# Side-chain changes in a minibinder against a putative methionine synthase

Target, a putative methionine synthase from Heliobacteriaceae (possibly one domain of it): MALYRFPLTKIDIEETRRYAGLTKAGEAFPEKLLEAACQEGLLHIEGRATWTSYPYNRKDGTIDSKAPFLLQGEGIRHHLAKAEEVVVLAATIGPGLEEAVEEHFAAGRYSHALLLDAAGTTAIEAIANQANRLIEEEAARRGYEATWRFSPGYGDWDLEVQASLLALIEASKLPLQLTSRSMLQPQKSITAIIGLFPRESMKDKEIIAKKNCRNHCQSCNQPNCPARKETQ

Starting binder, 86 residues: GDEELDRMIRRMKEEIEKIREALGEGGEPSDEFIIALVFLILRRLPKKLDDEEIRRILKSFGFDDDEDLEDIRFRYYFRRRFREED

The predicted pose of the binder on its target:
């Protein structure tokens, strides 16, 4: 299990606008505000990730770790229906950005604090995407294809499993903690599971579609995904 | 308590006016932006407000009393991919 560092050279402004809830109408609104938040956010990023692979029994939903862990939830079980292994991933951008958000909030700069918070969401997604690509490359060398990532709290997958996922990755290697409500600290952090399955078990079109989740939301089997792009 | 919350709301309305000025003629922040800003403040309060208090705050920002709070909370959490907060 390796600890990875992921530098970012930019925080995508359009993704930040989407997370902030600003409309596309009026490109002038508030482009300078978004640029300022993304530029500041970049200064606070310390992207880190780690992941571990385990054998997976798709018949009963068991991750074959030292203390076997049963996955419960129709969404996650369907997501892993063809998987023979799972990769458990944790990632964070560190606490610096959310500390800056708190400083802006304390200073009464509420709009900037919200935009900076949205930039943080964009950043952690970018870190997770970079980690995903490395996981996919490693899996491909072993003849496996990867599902897109699925996190606790989405669909019918219980958020309380957060602690179990962190135990599977030895979270002590990342500066991550859980609150009493099973939320991650730092706030701009994720845990996720990725299924690995033999390339021969899927058609090439299916493999391509699943690897491009963010660009192919229409074919995605997660209709409630918060980042789902409109077809328009 | 209440005085601190009123001060925060006043500051938030001032920030919204600055945004309107930057937008120019007829520009207006989305309802989703205003909701996100309100819930950003609510998250940072030392105690959790009840639904009636939240409705009062939203009403001060122009939302109707009959707005579905669960829909409003969903719209806020919809923006926060992979984050689960109360």
């Amino acid at each position: 299990m390796a600890l990875y560092r992921f530098p970012l050279t930019k925080i995508d402004i359009e993704e930040t606008r989407r997370y902030a809830g600003l409309t596309k109408a009026g490109e002038a609104f508030p482009e300078k505000l978004l640029e300022a938040a993304c530029q500041e956010g970049l200064l606070h990023i310390e992207g880190r990730a780690t992941w571990t692979s385990y054998p997976y029994n798709r018949k009963d939903g068991t991750i074959d770790s030292k203390a076997p862990f049963l996955l419960q939830g129709e969404g996650i079980r369907h997501h892993l229906a063809k998987a023979e292994e799972v990769v458990v991933l944790a990632a964070t951008i560190g606490p610096g950005l959310e500390e800056a958000v708190e400083e802006h909030f304390a200073a009464g700069r509420y709009s900037h604090a919200l935009l900076l918070d949205a930039a943080g969401t964009t950043a952690i997604e970018a870190i997770a995407n970079q980690a995903n690509r490395l996981i996919e490359e490693e899996a491909a060398r072993r003849g496996y294809e990867a599902t897109w990532r699925f996190s606790p709290g989405y669909g019918d997958w219980d958020l309380e499993v957060q602690a179990s996922l962190l135990a599977l990755i030895e979270a002590s290697k990342l500066p991550l903690q859980l609150t009493s409500r099973s939320m991650l600290q730092p706030q701009k952090s994720i845990t996720a599971i990725i299924g690995l399955f033999p390339r021969e078990s899927m058609k090439d079109k299916e493999i391509i579609a699943k690897k491009n989740c963010r660009n192919h939301c229409q074919s995605c089997n997660q209709p409630n995904c918060p980042a789902r792009k409109e077809t328009q | 308590g209440d005085e601190e919350l009123d001060r925060m709301i006043r500051r938030m309305k001032e920030e919204i006016e600055k945004i309107r000025e930057a937008l120019g003629e007829g520009g207006e922040p989305s309802d989703e932006f205003i909701i996100a800003l309100v819930f950003l403040i609510l998250r940072r309060l030392p105690k959790k407000l009840d639904d009636e208090e939240i409705r009062r705050i939203l009403k001060s920002f122009g939302f109707d009393d009959d707005e579905d709070l669960e829909d409003i909370r969903f719209r806020y959490y919809f923006r926060r991919r992979f984050r689960e907060e109360d």

The site centred on target Phe105, Tyr110 and Leu114, with Glu102 nearby and a loop running from Gly21 to Pro30. Binder helices 1 and 2 lay against this surface, while helix 4 reached toward target Met183 and Pro226. All structures and binding effects here are a model's plausible estimates, not measurements.

Every change was made in the binder, on the best design so far, called the template.

## p.Leu23Asn+p.Ser30Lys+p.Ala36Val+p.Ile41Val

Computed binding fell steeply with these four changes, and they were dropped. In the template, Leu23 had touched target Phe29, Ser30 had hydrogen-bonded to the Gly21 backbone, Ala36 had met Leu114, and Ile41 had rested against Phe105 and Tyr110. The variant could not be placed reliably, and no single change could be blamed.

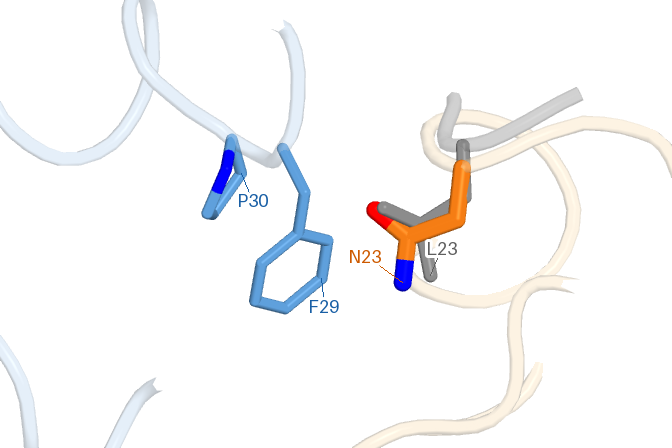
p.Leu23Asn near target Phe29 and Pro30, overlaid on the template's pose, with the old side chain gray, the new one orange and target residues blue. The close-ups each come from a single predicted structure, whose polar contacts are dashed; the discussion ignores those that don't recur across predictions.

## p.Arg83Asp

This variant was predicted to bind more tightly and became the template. Arg83, in helix 4, had only grazed target Thr121 and Met183, and aspartate made no lasting contact. The binder shifted, bringing its Leu40 onto target Tyr110 and its Met12 off it. The benefit may have been indirect, through charge or positioning.

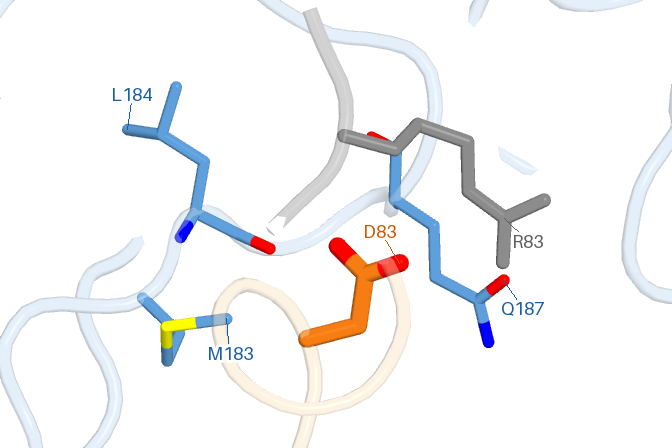
p.Arg83Asp with target Met183, Leu184 and Gln187, the old binder overlaid on the new pose.

## p.Ala36Met+p.Arg44Gln+p.Arg81Gly+p.Phe82Arg

Together these changes were predicted to impair binding severely, and none was kept. Ala36 had contacted target Leu114, Arg44 had formed a salt bridge with Glu102, Arg81 had leaned on Met183, and Phe82 had brushed Pro152 and Leu159. No dependable pose emerged. Glutamine cannot form a salt bridge and glycine tends to weaken helices, so either could have contributed.

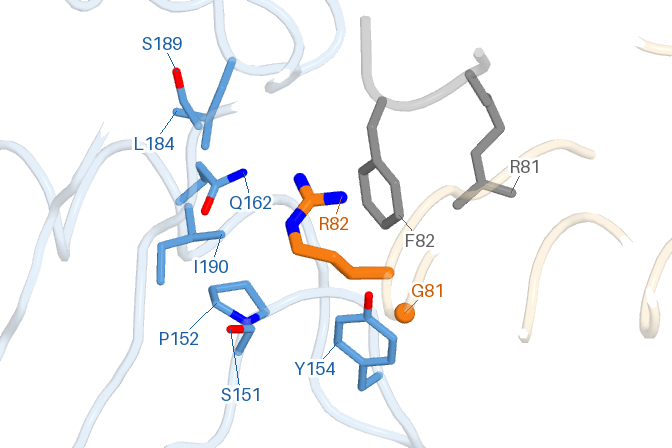
p.Arg81Gly and p.Phe82Arg near target Pro152, Tyr154 and Leu184.

## p.Glu15Met

Computed binding went down, so glutamate stayed. From helix 1, Glu15 had touched target Arg109 and hydrogen-bonded to both the backbone and side chain of Ser111. Methionine instead lay against Phe105 and Tyr110, in a different binder pose. Nonpolar contact apparently did not make up for the hydrogen bonds.

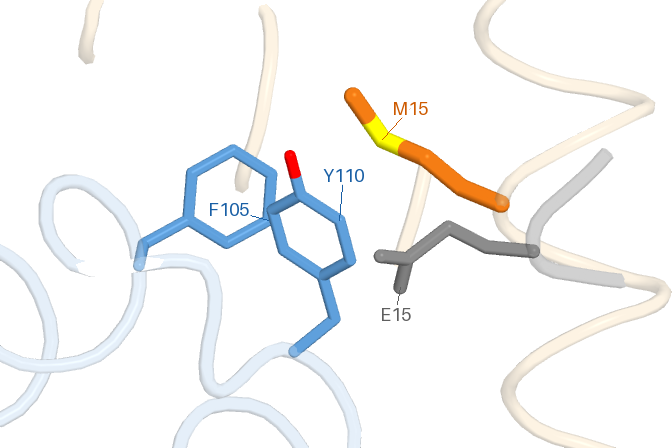
p.Glu15Met with target Phe105 and Tyr110.

## p.Leu23Phe

The variant was predicted to bind far more weakly and was discarded. Leu23, in helix 1, had nestled against target Ala28, Phe29 and Pro30. With phenylalanine the binder's position became uncertain, suggesting that this loop needed leucine's size and shape as well as its hydrophobicity.

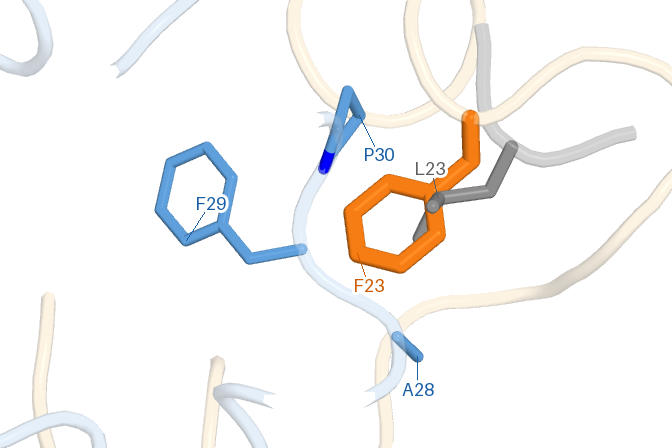
p.Leu23Phe with target Ala28, Phe29 and Pro30.

## p.Met8Val+p.Phe82Ser+p.Asp83Tyr+p.Glu84Tyr

This combination lowered computed binding and was not carried forward. Both new tyrosines reached target Ala227, and Tyr83 hydrogen-bonded to Tyr154, while Ser82 had no steady partner. However, Val8 only skimmed target Tyr110, where Met8 had covered both it and Phe105. As the pose shifted, binder Leu40 also left those rings. Peripheral gains seemingly failed to offset central losses.

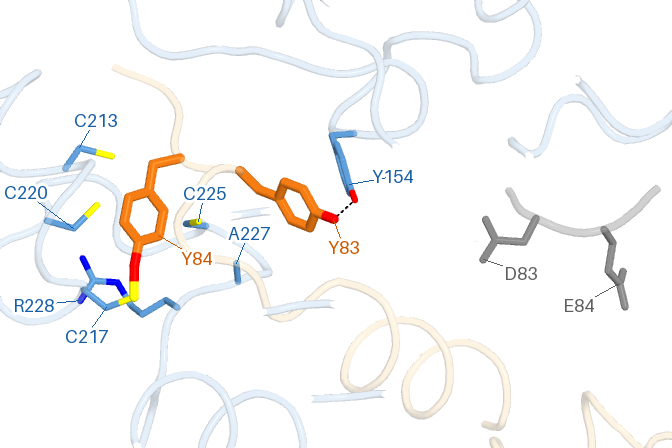
p.Asp83Tyr and p.Glu84Tyr near target Tyr154 and Ala227.

## p.Leu40Tyr+p.Arg44Lys+p.Arg79Trp+p.Asp86Glu

Weaker binding was predicted for this set, and the template stood. In helix 2, Leu40 had touched target Phe105, Tyr110 and Leu114; tyrosine exchanged Tyr110 for Ala113 and Asp117. Lys44 preserved the salt bridge to target Glu102, while Trp79 and Glu86 made no stable contact. Binder Phe33 and Ala36 lost their hold on Leu114, but the cause of the decline was not isolated.

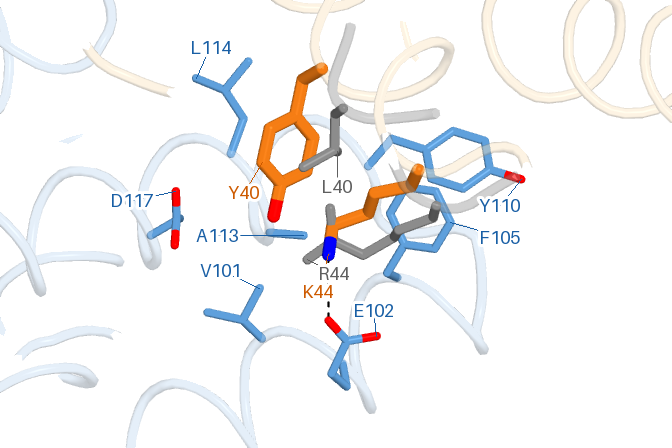
p.Leu40Tyr and p.Arg44Lys with target Glu102, Phe105, Tyr110 and Leu114.

## p.Leu40Arg

Arginine sent computed binding sharply down and was rejected. The model found no convincing placement for the variant. A charge was probably hard to accommodate in the largely nonpolar space that leucine had occupied among target Phe105, Tyr110 and Leu114.

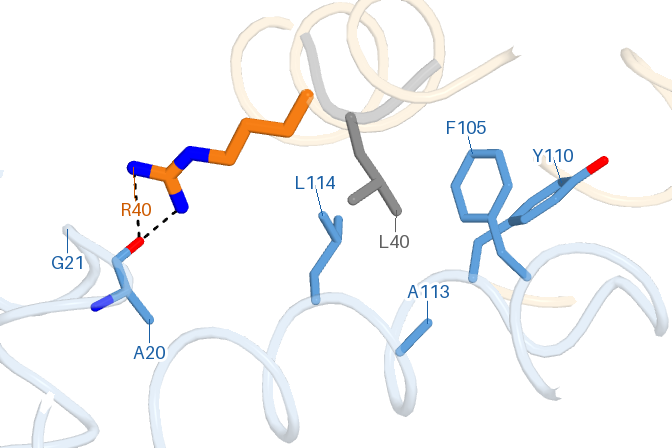
p.Leu40Arg with target Phe105, Tyr110 and Leu114.

## p.Leu40Tyr

On its own, tyrosine left computed binding about level, and leucine was retained. Tyr40 again reached target Ala113 and Asp117 at the expense of Tyr110, this time hydrogen-bonding to the Ala113 backbone. Binder Phe33 and Ala36 again came away from Leu114. Gains and losses appeared to cancel, suggesting that the earlier decline with Tyr40 involved its companion changes.

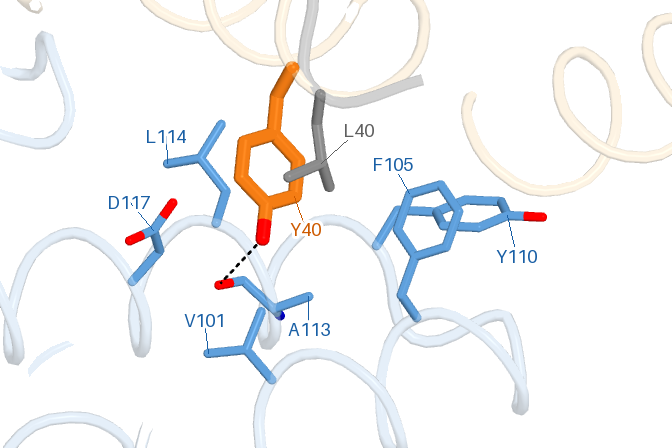
p.Leu40Tyr with target Phe105, Ala113, Leu114 and Asp117.

## p.Ile41Tyr

This change was predicted to impair binding greatly and was set aside. Ile41, in helix 2, had sat against target Phe105 and Tyr110, whereas the variant had no trustworthy pose. Unlike its neighbour, position 41 seemed to lack room for a tyrosine ring.

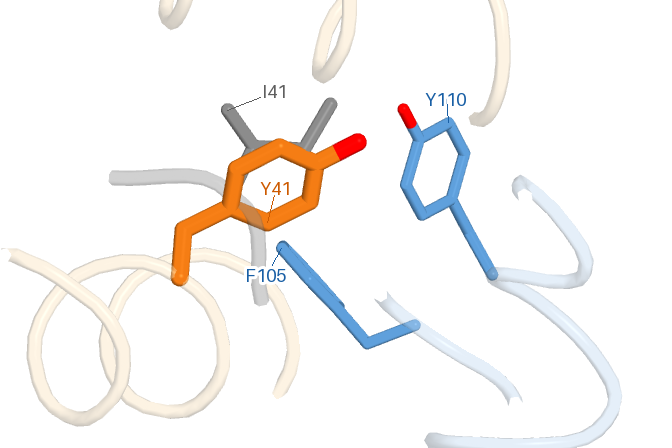
p.Ile41Tyr with target Phe105 and Tyr110.

## p.Arg44Gln

Computed binding dropped heavily, so arginine remained. From helix 2, Arg44 had paired with target Glu102 and lain along Phe105. Neutral glutamine left the binder without a well-defined position, whereas the lysine-containing variant had kept both contacts. A long, positive side chain therefore appeared important, and this change could have accounted for the earlier large loss that included it.

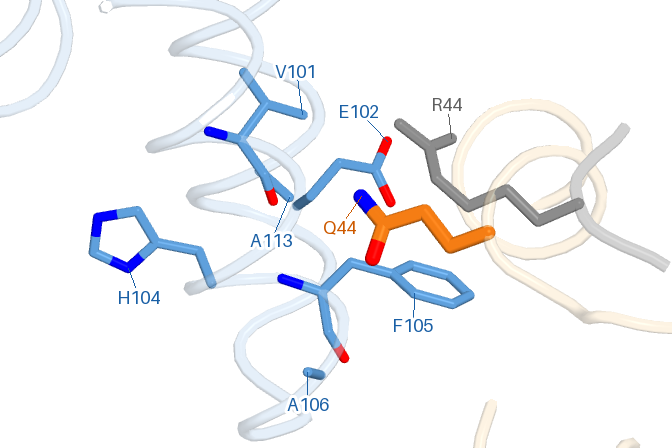
p.Arg44Gln near target Glu102 and Phe105.

## p.Phe82His

Predicted binding was essentially unchanged, and histidine was not adopted. Phe82, in helix 4, had made only glancing contact with target Pro152 and Leu159. In a shifted pose, histidine met Tyr154 instead. Neither ring seemed to offer an advantage at this edge of the site.

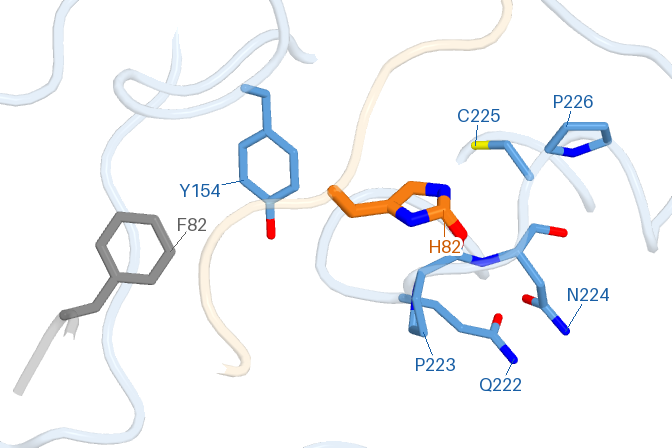
p.Phe82His with target Tyr154, Pro223 and Asn224.

## p.Pro29Leu

Computed binding went up, making this variant the new template. Pro29, in the loop between helices 1 and 2, had had no regular partner, whereas leucine reached target Phe29. The pose shifted so that binder Ser30 gained target Lys24 and binder Met8 lost Phe105. The added hydrophobic contact was a likely cause, though removing proline may also have freed the loop.

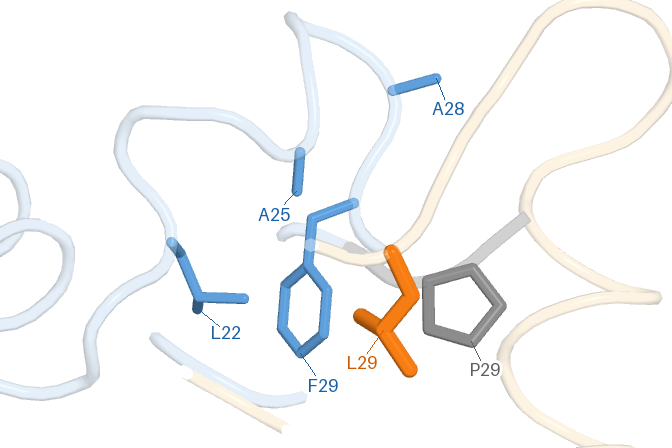
p.Pro29Leu with target Leu22, Ala25, Ala28 and Phe29.

## p.Ser30Asp+p.Glu32Phe+p.Ala36Gln+p.Asp68Lys

These changes were predicted to improve binding, and all four entered the template. Ser30 had hydrogen-bonded to the target Gly21 backbone and touched Lys24. Aspartate bonded instead to the backbone of Thr23, Lys24 and Ala25 and to the Thr23 side chain, a pattern that suits a carboxylate facing loop amides.

Phe32 kept the contact with target Gly21, Gln36 kept Leu114 while adding a hydrogen bond to the Ala20 backbone, and Lys68 stayed clear of the target. Binder Glu28 also gained a backbone hydrogen bond with target Ala25. The richer network plausibly helped, but credit belonged to the set.

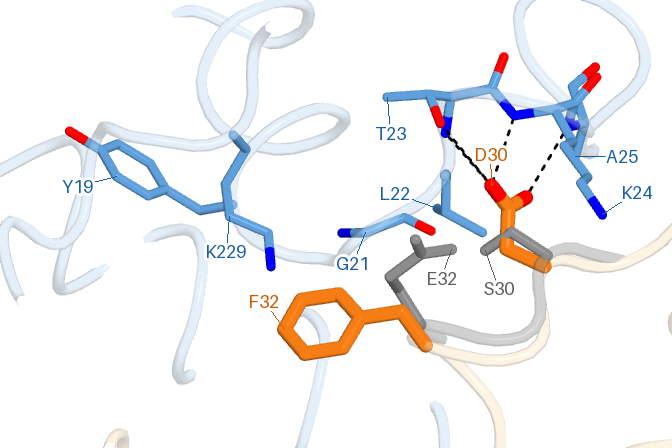
p.Ser30Asp and p.Glu32Phe along target Gly21 to Ala25.

## p.Met8Val

With valine alone, binding was predicted to weaken, and methionine was kept. Both side chains touched target Tyr110 from helix 1, so local contacts did not explain the result. Elsewhere, despite some new contacts, binder Leu29 and Phe33 lost target Phe29, and binder Leu37 lost Ser111. Valine's shorter reach or poorer fit in helices may have unsettled the interface.

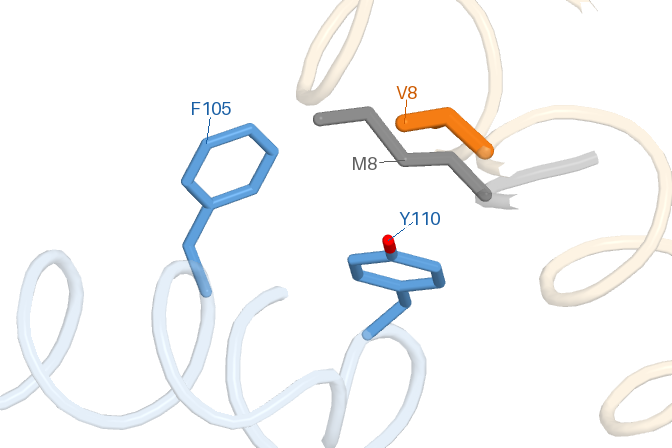
p.Met8Val with target Phe105 and Tyr110.

## p.Glu15Gln+p.Asp30Ile+p.Phe33Leu+p.Phe78Leu

Much weaker binding was predicted for this variant, which was not retained. Glu15 had hydrogen-bonded to target Tyr110 and Ser111, and Asp30 to the Thr23 to Ala25 stretch. Phe33 had spanned Ala20, Leu22, Phe29 and Leu114, and Phe78 had touched Pro223 and Asn224. The variant could not be positioned with any certainty; removing two carboxylates and two rings at once left the cause unresolved.

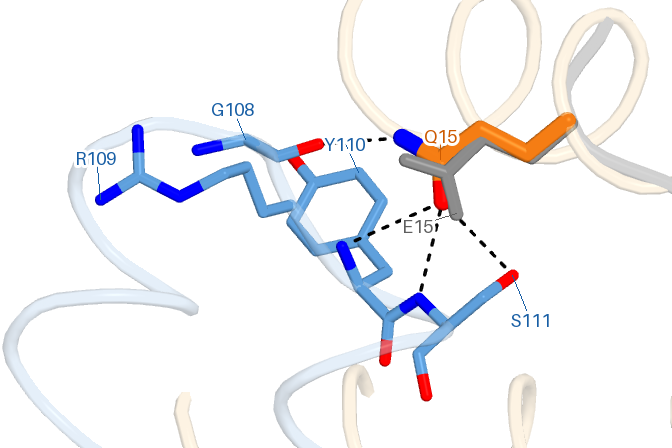
p.Glu15Gln near target Arg109, Tyr110 and Ser111.

## The resulting design

The best design overall carried p.Pro29Leu+p.Ser30Asp+p.Glu32Phe+p.Ala36Gln+p.Asp68Lys+p.Arg83Asp. It was predicted to bind far more tightly than the starting binder, with a confidently modelled interface.

Final binder: GDEELDRMIRRMKEEIEKIREALGEGGELDDFFIIQLVFLILRRLPKKLDDEEIRRILKSFGFDDDEKLEDIRFRYYFRRRFDEED

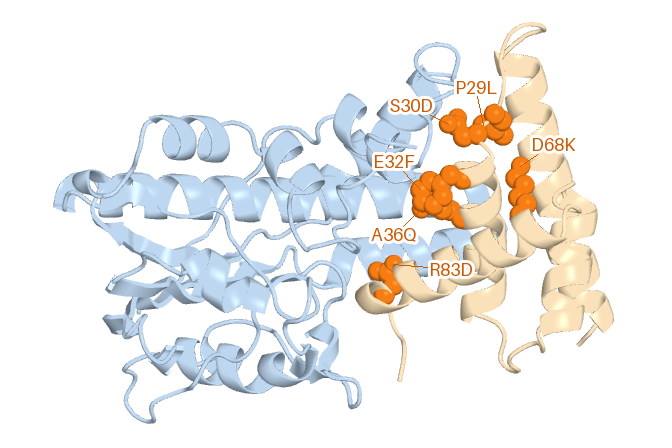
The final complex, with the target pale blue, the binder pale orange and side chains that differ from the start as orange spheres.

## What the target wanted

The predictions favored nonpolar side chains over target Phe105, Tyr110 and Leu114, supplied by binder Met8, Met12, Phe33, Leu37, Leu40 and Ile41, with leucines at binder positions 23 and 29 against target Phe29. Around these, they favored a positive residue at 44 facing target Glu102 and glutamate at 15 for target Ser111. Asp30 and Gln36 bonded to the target backbone between Ala20 and Ala25, though their support came only from a combined variant. In helix 4, aspartate was preferred to arginine at 83 without a direct contact.

The predictions argued against aromatic rings at binder positions 23 and 41, arginine at 40, glutamine at 44, methionine at 15 and valine at 8. Tyrosine at 40 and histidine at 82 were tolerated, but their new contacts brought no computed gain.